# Varying an antibody Fv against ClpS

The target was ClpS, the ATP-dependent Clp protease adapter protein from Herpetosiphon: MNTRRDVATAEPQTTTDVELDFITLSDEELEKPYRVILQNDDITPMEVVVWVLEKVFEQSFEQAKRIMIEAHVKGHALVTILPFKEASARVYSAQSRARDMGFPLVLFLEPDF

The starting design was this antibody Fv: VH: QVQLQESGPGLVKPSETLSLTCTVSGFSLRTSGLHWVRQAPGKGLEWLGVIYHNGYEFYNTPFTSRLTISVDTSKNQFSLKLSSVTAADTAVYYCARNNETAIDHWGQGTLVTVSS VL: EIVLTQSPDFQSVTPKEKVTITCRASQSVQKVLHWYQQKPDQSPKLLIKHASELVSGIPSRFSGSGSGTDFTLTINSLEAEDAATYYCQQAKLFPFTFGQGTKLEIK

The predicted pose of the binder on its target:
Amino acid sequence: MNTRRDVATAEPQTTTDVELDFITLSDEELEKPYRVILQNDDITPMEVVVWVLEKVFEQSFEQAKRIMIEAHVKGHALVTILPFKEASARVYSAQSRARDMGFPLVLFLEPDF
Amino acid sequence: QVQLQESGPGLVKPSETLSLTCTVSGFSLRTSGLHWVRQAPGKGLEWLGVIYHNGYEFYNTPFTSRLTISVDTSKNQFSLKLSSVTAADTAVYYCARNNETAIDHWGQGTLVTVSS
Amino acid sequence: EIVLTQSPDFQSVTPKEKVTITCRASQSVQKVLHWYQQKPDQSPKLLIKHASELVSGIPSRFSGSGSGTDFTLTINSLEAEDAATYYCQQAKLFPFTFGQGTKLEIK
Repeated sequence: MNTRRDVATAEPQTTTDVELDFITLSDEELEKPYRVILQNDDITPMEVVVWVLEKVFEQSFEQAKRIMIEAHVKGHALVTILPFKEASARVYSAQSRARDMGFPLVLFLEPDF
Repeated sequence: QVQLQESGPGLVKPSETLSLTCTVSGFSLRTSGLHWVRQAPGKGLEWLGVIYHNGYEFYNTPFTSRLTISVDTSKNQFSLKLSSVTAADTAVYYCARNNETAIDHWGQGTLVTVSS
Repeated sequence: EIVLTQSPDFQSVTPKEKVTITCRASQSVQKVLHWYQQKPDQSPKLLIKHASELVSGIPSRFSGSGSGTDFTLTINSLEAEDAATYYCQQAKLFPFTFGQGTKLEIK
């Protein structure tokens, strides 16, 4: 799926219709289920990973610990399954919180369909 | 260019609160962990805790009831308050910052003596 | 909490010799282990990060190795200015912890 939205455009005589070619995802595409996957890294402290999972993905402390340990042992772990729109927003939030602390935490999405 | 400088009283009475300030320059308080580490005379390094601008904080277990670390980004400062001090809290106190996980810059340290 | 045990506690060393200091963690810290040098009356100085990454500005005679629980700091051809106390520190788990230190003196 590809979304493109051009909010600002230079003002040439012929460009307006081209800039309106920007595509948003349909409601059906935004609601499709995606697996949210935590990638292991060798830099982010385990307690920061747990904190992010609790704050952003509403995992209980014990669930967050199990997810973090699985990612540590297996290289990645399933966090939860969410509709694409929500999953994308929460992944962005999680990675932003880690970057605000200087950590390179990565999560990614896989279709669950 | 990164600089950290501790300031505060060098003598504190038992049972009172130890209060230190670290003034920083050359880096953004918004992207670094801000640490306090201490070293009792003739002893090793003891990590006290960390605070991040986004609200995450963690204190070493023996200090969770007595220690507060806070940050004031408008003044480029972060601080330590350690309540109910005893002679065992006599140490050189360092402020420091990390990049990723490594503490790569340290203040010069300030000796705090708890004298009965 | 992760306990770091350094060996030896103290070593008296002749200049130009190779020095090896070890650090053992009570549980795996993967590669999230750092080494610091502290000279008398000075702040600690970061030497090696992530077990083996030499920090910019640190002489190439310093090197680090290891992963998991067993780590080594090596000084090839010791210089007089290397007389100091050396600490390992793990940052995989809070609380961050330091080894007890290894003091190097010049014979």

The site combined loop and helix residues of ClpS. VH sat over a hydrophobic patch formed by the target's Ile43, Val48, Trp51, Met101 and Phe103, while VL met its Asp42, Pro45, Met46, Glu47 and His72. Numbering is sequential along each chain and follows no antibody scheme. All structures here were computed, and every verdict on binding is a prediction from a modelled interface, not a measurement.

## 1. VH R30Y

By the model, VH R30Y made the Fv less likely to bind. The CDR-H1 arginine had only grazed ClpS Asp100, and the tyrosine mutant could not be placed reliably. Losing a positive charge near that acid may have mattered, but so faint a contact explains little.

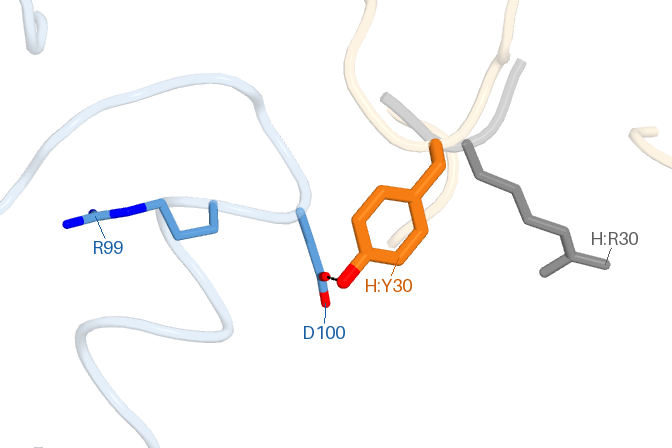
VH R30Y is shown with the old side chain in gray, the new one in orange, and ClpS Arg99 and Asp100 in blue. Each close-up shows one of several predicted models, with close polar atoms joined by dashes; the discussion ignores those that don't recur across predictions.

## 2. VH Y52F + VL K92F

VH Y52F + VL K92F also lowered the predicted chance of binding. VH Tyr52 had rested on ClpS Met101 and Phe103, while VL Lys92 lay against ClpS Met46 and shared a backbone hydrogen bond with it. A hydroxyl and a charge went together, and no dependable pose showed which mattered.

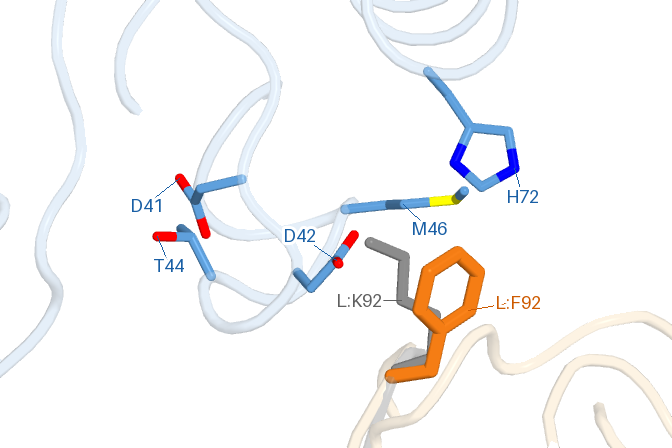
VL K92F is laid onto the earlier design's pose, near ClpS Asp42, Met46 and His72.

## 3. VH N54S + VH Y56H

With VH N54S + VH Y56H, the model judged binding less likely. Both CDR-H2 residues had touched ClpS Met101, and the tyrosine also covered the target's Val48 and Trp51. The mutant's position was uncertain, but smaller polar side chains plausibly covered this hydrophobic patch less well.

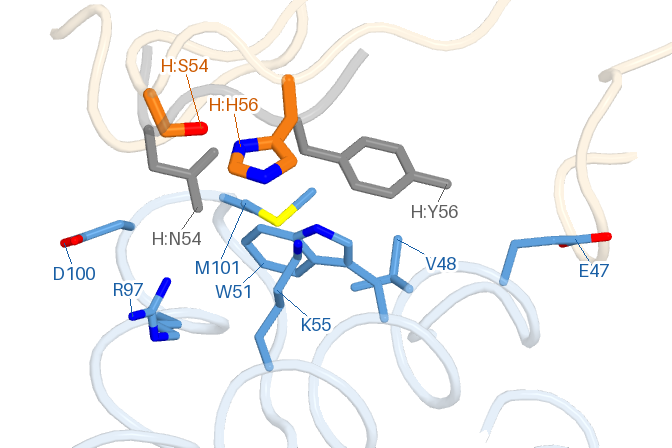
VH N54S + VH Y56H is overlaid on the earlier pose, beside ClpS Val48, Trp51 and Met101.

## 4. VH Y56W

The single edit VH Y56W was predicted to make binding less likely, and it gave no trustworthy complex. Tryptophan kept the position aromatic, but its double ring may have been too bulky for the tyrosine's place against ClpS Val48, Trp51 and Met101.

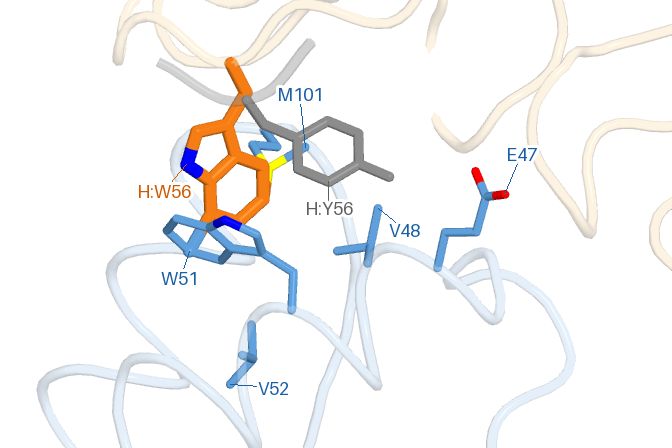
VH Y56W appears with ClpS Val48, Trp51 and Met101.

## 5. VH N54V + VH E100I

VH N54V + VH E100I came out of the model less likely to bind. VH Asn54 had contacted ClpS Met101, and VH Glu100, in CDR-H3, had leaned on ClpS Ile43. Branched hydrophobic residues might seem suited to those partners, yet no clear arrangement emerged, and the old contacts did not explain why.

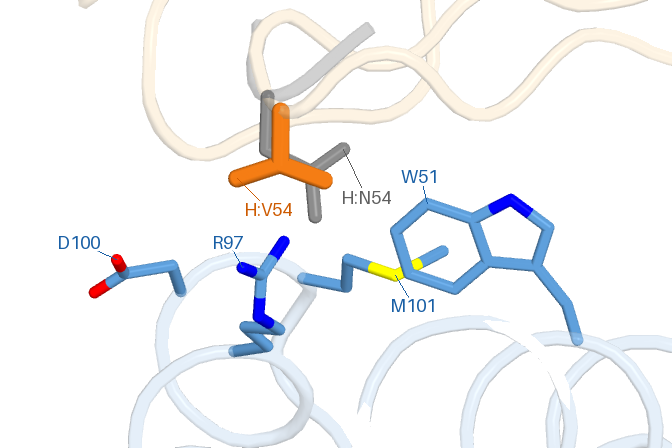
VH N54V is drawn beside ClpS Trp51, Arg97 and Met101.

## 6. VH Y56E + VL K92E

The modelled likelihood of binding fell with VH Y56E + VL K92E, which had no reliable pose. One glutamate replaced the ring on the hydrophobic patch, and the other replaced the lysine against ClpS Met46. Burying a charge, or bringing one near the target's acids, could each have been costly.

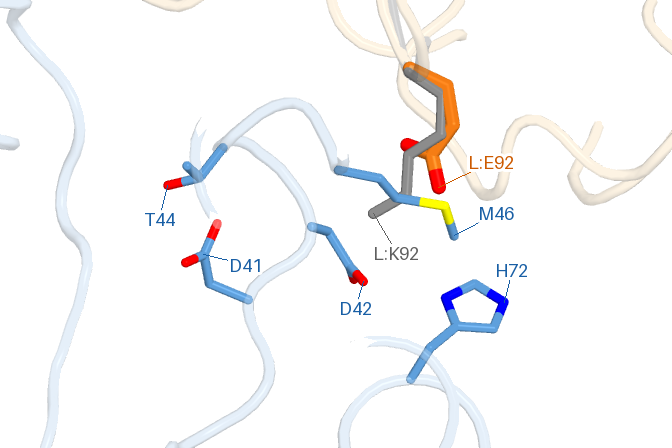
VL K92E is superimposed on the earlier pose, near ClpS Asp41, Asp42 and Met46.

## 7. VH E100K

Reversing a charge with VH E100K left the Fv less likely to bind, by the model. The glutamate had lain against ClpS Ile43, and the lysine mutant could not be positioned with confidence. That nonpolar contact offered no obvious reason for a charge preference.

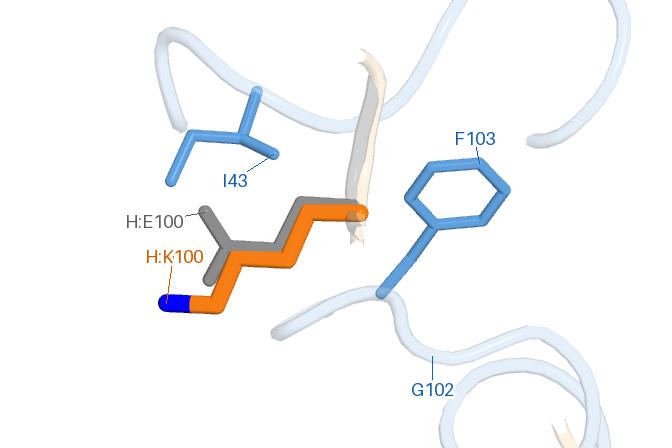
VH E100K is seen with ClpS Ile43, Gly102 and Phe103.

## 8. VH E100I + VL K92V

The model rated VH E100I + VL K92V less likely to bind and found no convincing pose. Long, flexible side chains on ClpS Ile43 and Met46 had given way to beta-branched ones. Valine may have disturbed the backbone hydrogen bond to the target's Met46, though neither edit was tested alone.

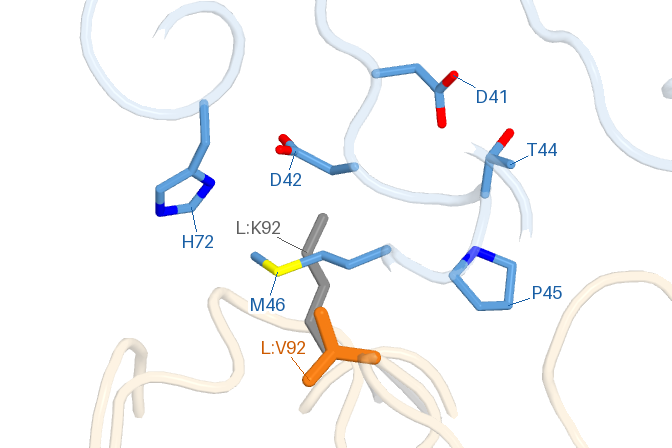
VL K92V is shown near ClpS Asp42, Thr44 and Met46.

## 9. VH E100D + VH T101Y

For VH E100D + VH T101Y, binding was again predicted to be less likely. Both original residues had touched ClpS Ile43. Shortening one while greatly enlarging its neighbour may have spoiled the fit of CDR-H3, but the new geometry was too uncertain to tell.

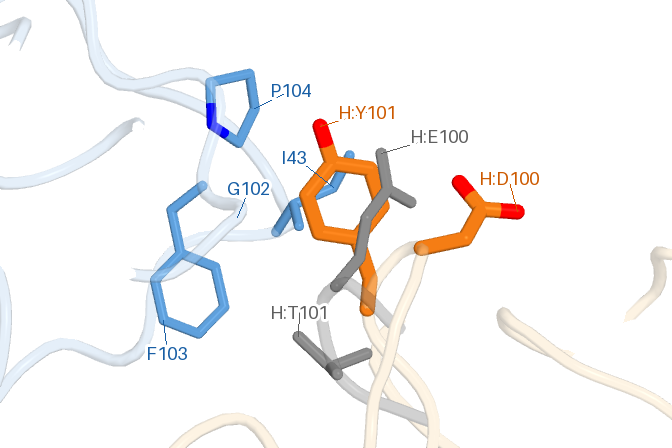
VH E100D + VH T101Y is laid onto the earlier pose, beside ClpS Ile43 and Phe103.

## 10. VL V32I + VL F94V

VL V32I + VL F94V reduced the computed chance of binding, so the start remained the working design. VL Val32 had only brushed ClpS Asp42, whereas VL Phe94 lay on ClpS Pro45 and Glu47, its backbone hydrogen-bonded to the latter. The mutant lacked a credible pose, perhaps because valine could not fill the ring's space.

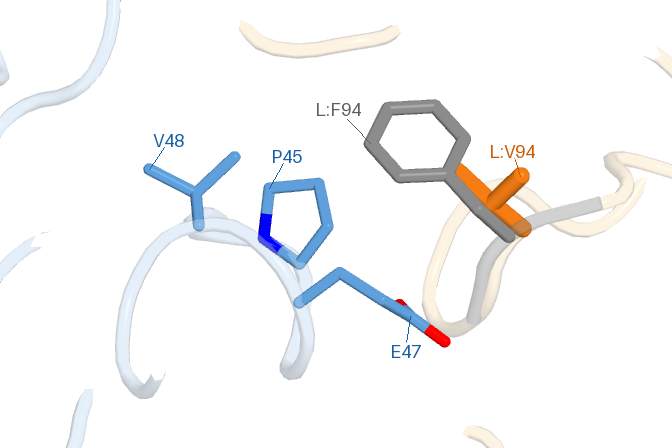
VL F94V appears beside ClpS Pro45, Glu47 and Val48.

## 11. VH Y56F + VL L93R

VH Y56F + VL L93R was far more likely to bind, by the model, and became the working design. VH Phe56 kept the tyrosine's contacts with ClpS Val48, Trp51 and Met101 and added Glu47. Like the leucine before it, VL Arg93 lay against ClpS Met46 and Glu47, but it also formed a salt bridge with that glutamate. Nearby, VH Asn54 gained contact with ClpS Trp51 and a hydrogen bond to the backbone of ClpS Arg97.

Shedding the hydroxyl may have let the ring settle into the hydrophobic patch, while arginine offered both a nonpolar stem and a complementary charge. Because the edits came together, neither could be given the credit alone.

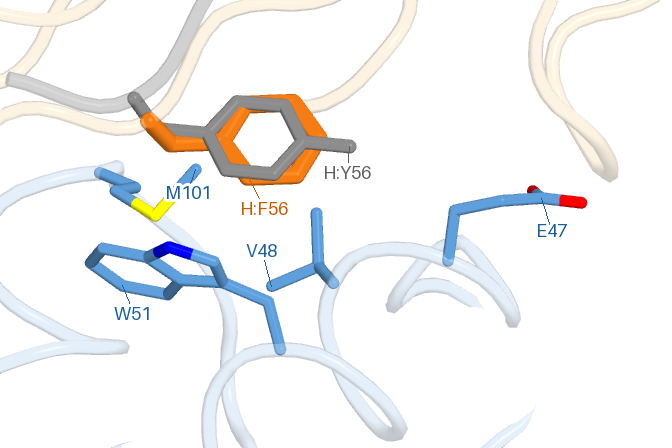
VH Y56F is drawn with ClpS Glu47, Val48, Trp51 and Met101.

## 12. VH S32H + VL Q30N

Adding VH S32H + VL Q30N made binding more likely in the model, and both edits were carried forward. Neither serine nor histidine at VH position 32 held a steady contact with the target. VL Gln30 had hydrogen-bonded to ClpS Asp42 and rested on ClpS His72; the asparagine kept a bond to the aspartate and lay against it instead. The shorter amide may have suited this loop better, although an indirect effect of the histidine remained possible.

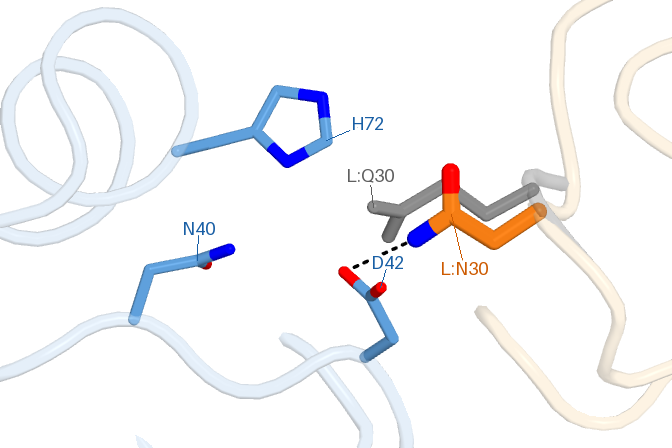
VL Q30N is seen beside ClpS Asn40, Asp42 and His72.

## 13. VL K92F + VL R93K

Compared with the working design, VL K92F + VL R93K was predicted less likely to bind and was set aside. VL Phe92 touched ClpS Met46 and His72 but lacked the earlier backbone hydrogen bond. VL Lys93 scarcely reached ClpS Glu47, losing the arginine's salt bridge and its contact with ClpS Met46. This suggested that positive charge alone was insufficient, though the neighbouring edit could also have shifted the loop.

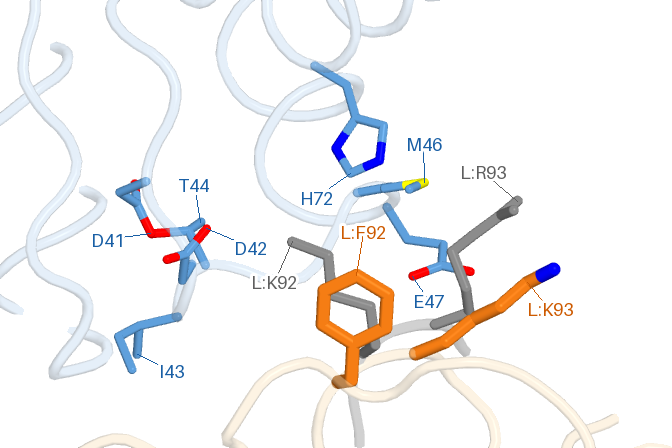
VL K92F + VL R93K is shown with ClpS Met46, Glu47 and His72.

## 14. VH N98Q

VH N98Q raised the predicted likelihood of binding and joined the working design. The CDR-H3 asparagine had made no consistent target contact, whereas glutamine, one methylene longer, hydrogen-bonded to the backbone of ClpS Met101. That extra reach probably accounted for the gain.

Other contacts shifted too. VL Asn30 gained a bond to the backbone of ClpS Asp42, and VL Lys92 settled against ClpS Asp42 and Ile43. Meanwhile, VH Phe58 drew back from ClpS Glu47, and VH Glu100 from ClpS Ile43.

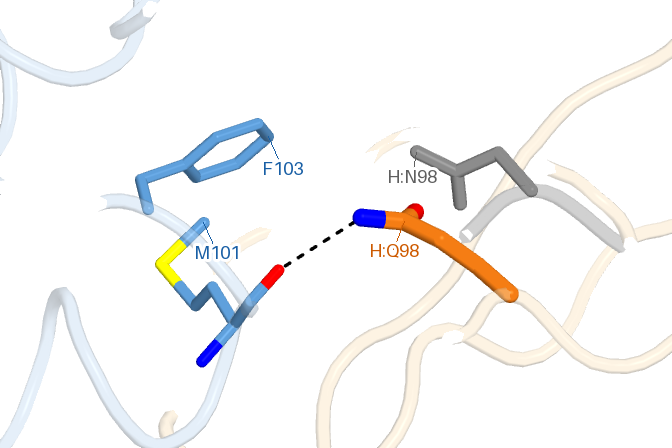
VH N98Q appears with ClpS Met101 and Phe103.

## 15. VH Y52F + VH G55E

The model found VH Y52F + VH G55E less likely to bind, and neither edit was kept. The ring at VH position 52 still met ClpS Met101. Where glycine had skimmed ClpS Trp51, VH Glu55 pressed against it and formed a salt bridge with ClpS Arg97. However, VH Asn54 and VH Gln98 lost their hydrogen bonds to the target's backbone, and VL Lys92 left ClpS Ile43. Those losses may have outweighed the new charge pair.

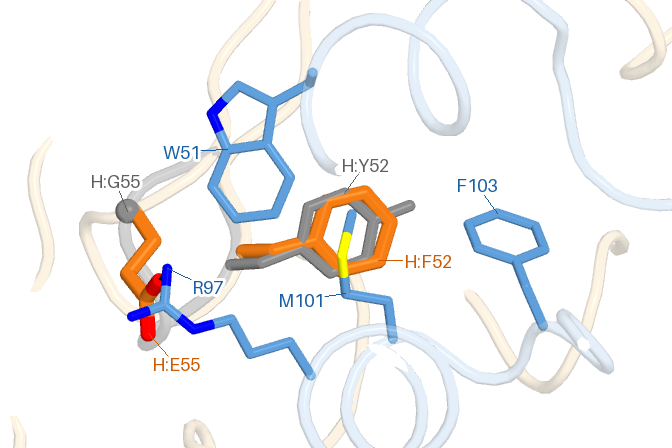
VH Y52F + VH G55E is drawn beside ClpS Trp51, Arg97, Met101 and Phe103.

## 16. VH F58I + VL F94W

With VH F58I + VL F94W, predicted binding became far less likely, and the working design stood. VH Phe58 had been in only marginal contact with ClpS Glu47, while VL Phe94 had covered ClpS Pro45 and Glu47 and bonded to the latter through its backbone. No reliable pose remained. Tryptophan may have crowded this spot, but the loss of the VH ring could also have contributed.

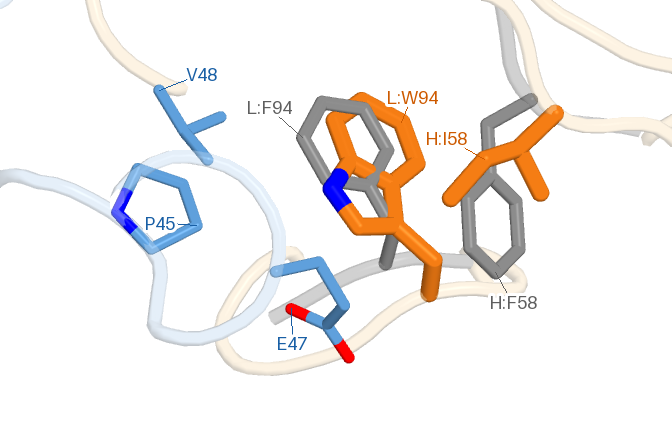
VH F58I + VL F94W is seen with ClpS Pro45, Glu47 and Val48.

## The resulting design and what ClpS wants

The best design was mutant 14, which carried VH S32H + VH Y56F + VH N98Q + VL Q30N + VL L93R. By the model, it was far more likely to bind than the start, and its interface was confidently predicted.

Its sequence was: VH: QVQLQESGPGLVKPSETLSLTCTVSGFSLRTHGLHWVRQAPGKGLEWLGVIYHNGFEFYNTPFTSRLTISVDTSKNQFSLKLSSVTAADTAVYYCARQNETAIDHWGQGTLVTVSS VL: EIVLTQSPDFQSVTPKEKVTITCRASQSVNKVLHWYQQKPDQSPKLLIKHASELVSGIPSRFSGSGSGTDFTLTINSLEAEDAATYYCQQAKRFPFTFGQGTKLEIK

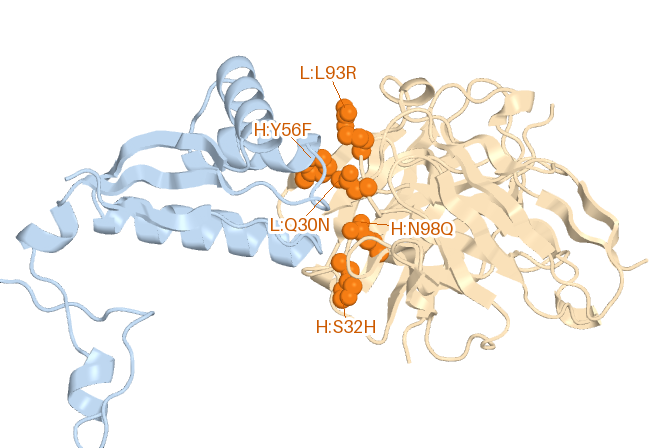
The whole final complex shows ClpS in pale blue and the Fv in pale orange, with side chains that differ from the start as orange spheres.

On VH, the predictions favored phenylalanine at position 56 against ClpS Val48, Trp51 and Met101, supported by VH Tyr52. They also favored amides able to reach the target's backbone, VH Asn54 and VH Gln98. Of the retained edits, only VH N98Q was tested alone.

On VL, they favored Arg93 paired with ClpS Glu47, Asn30 and Lys92 beside ClpS Asp42, and Phe94 over ClpS Pro45.

They disfavored tryptophan at VH 56, tyrosine at VH 30 and lysine at VH 100. Paired edits argued more tentatively against histidine or glutamate at VH 56, replacing VL Lys92, resizing VL Phe94, or gaining a salt bridge at the expense of hydrogen bonds to the target's backbone.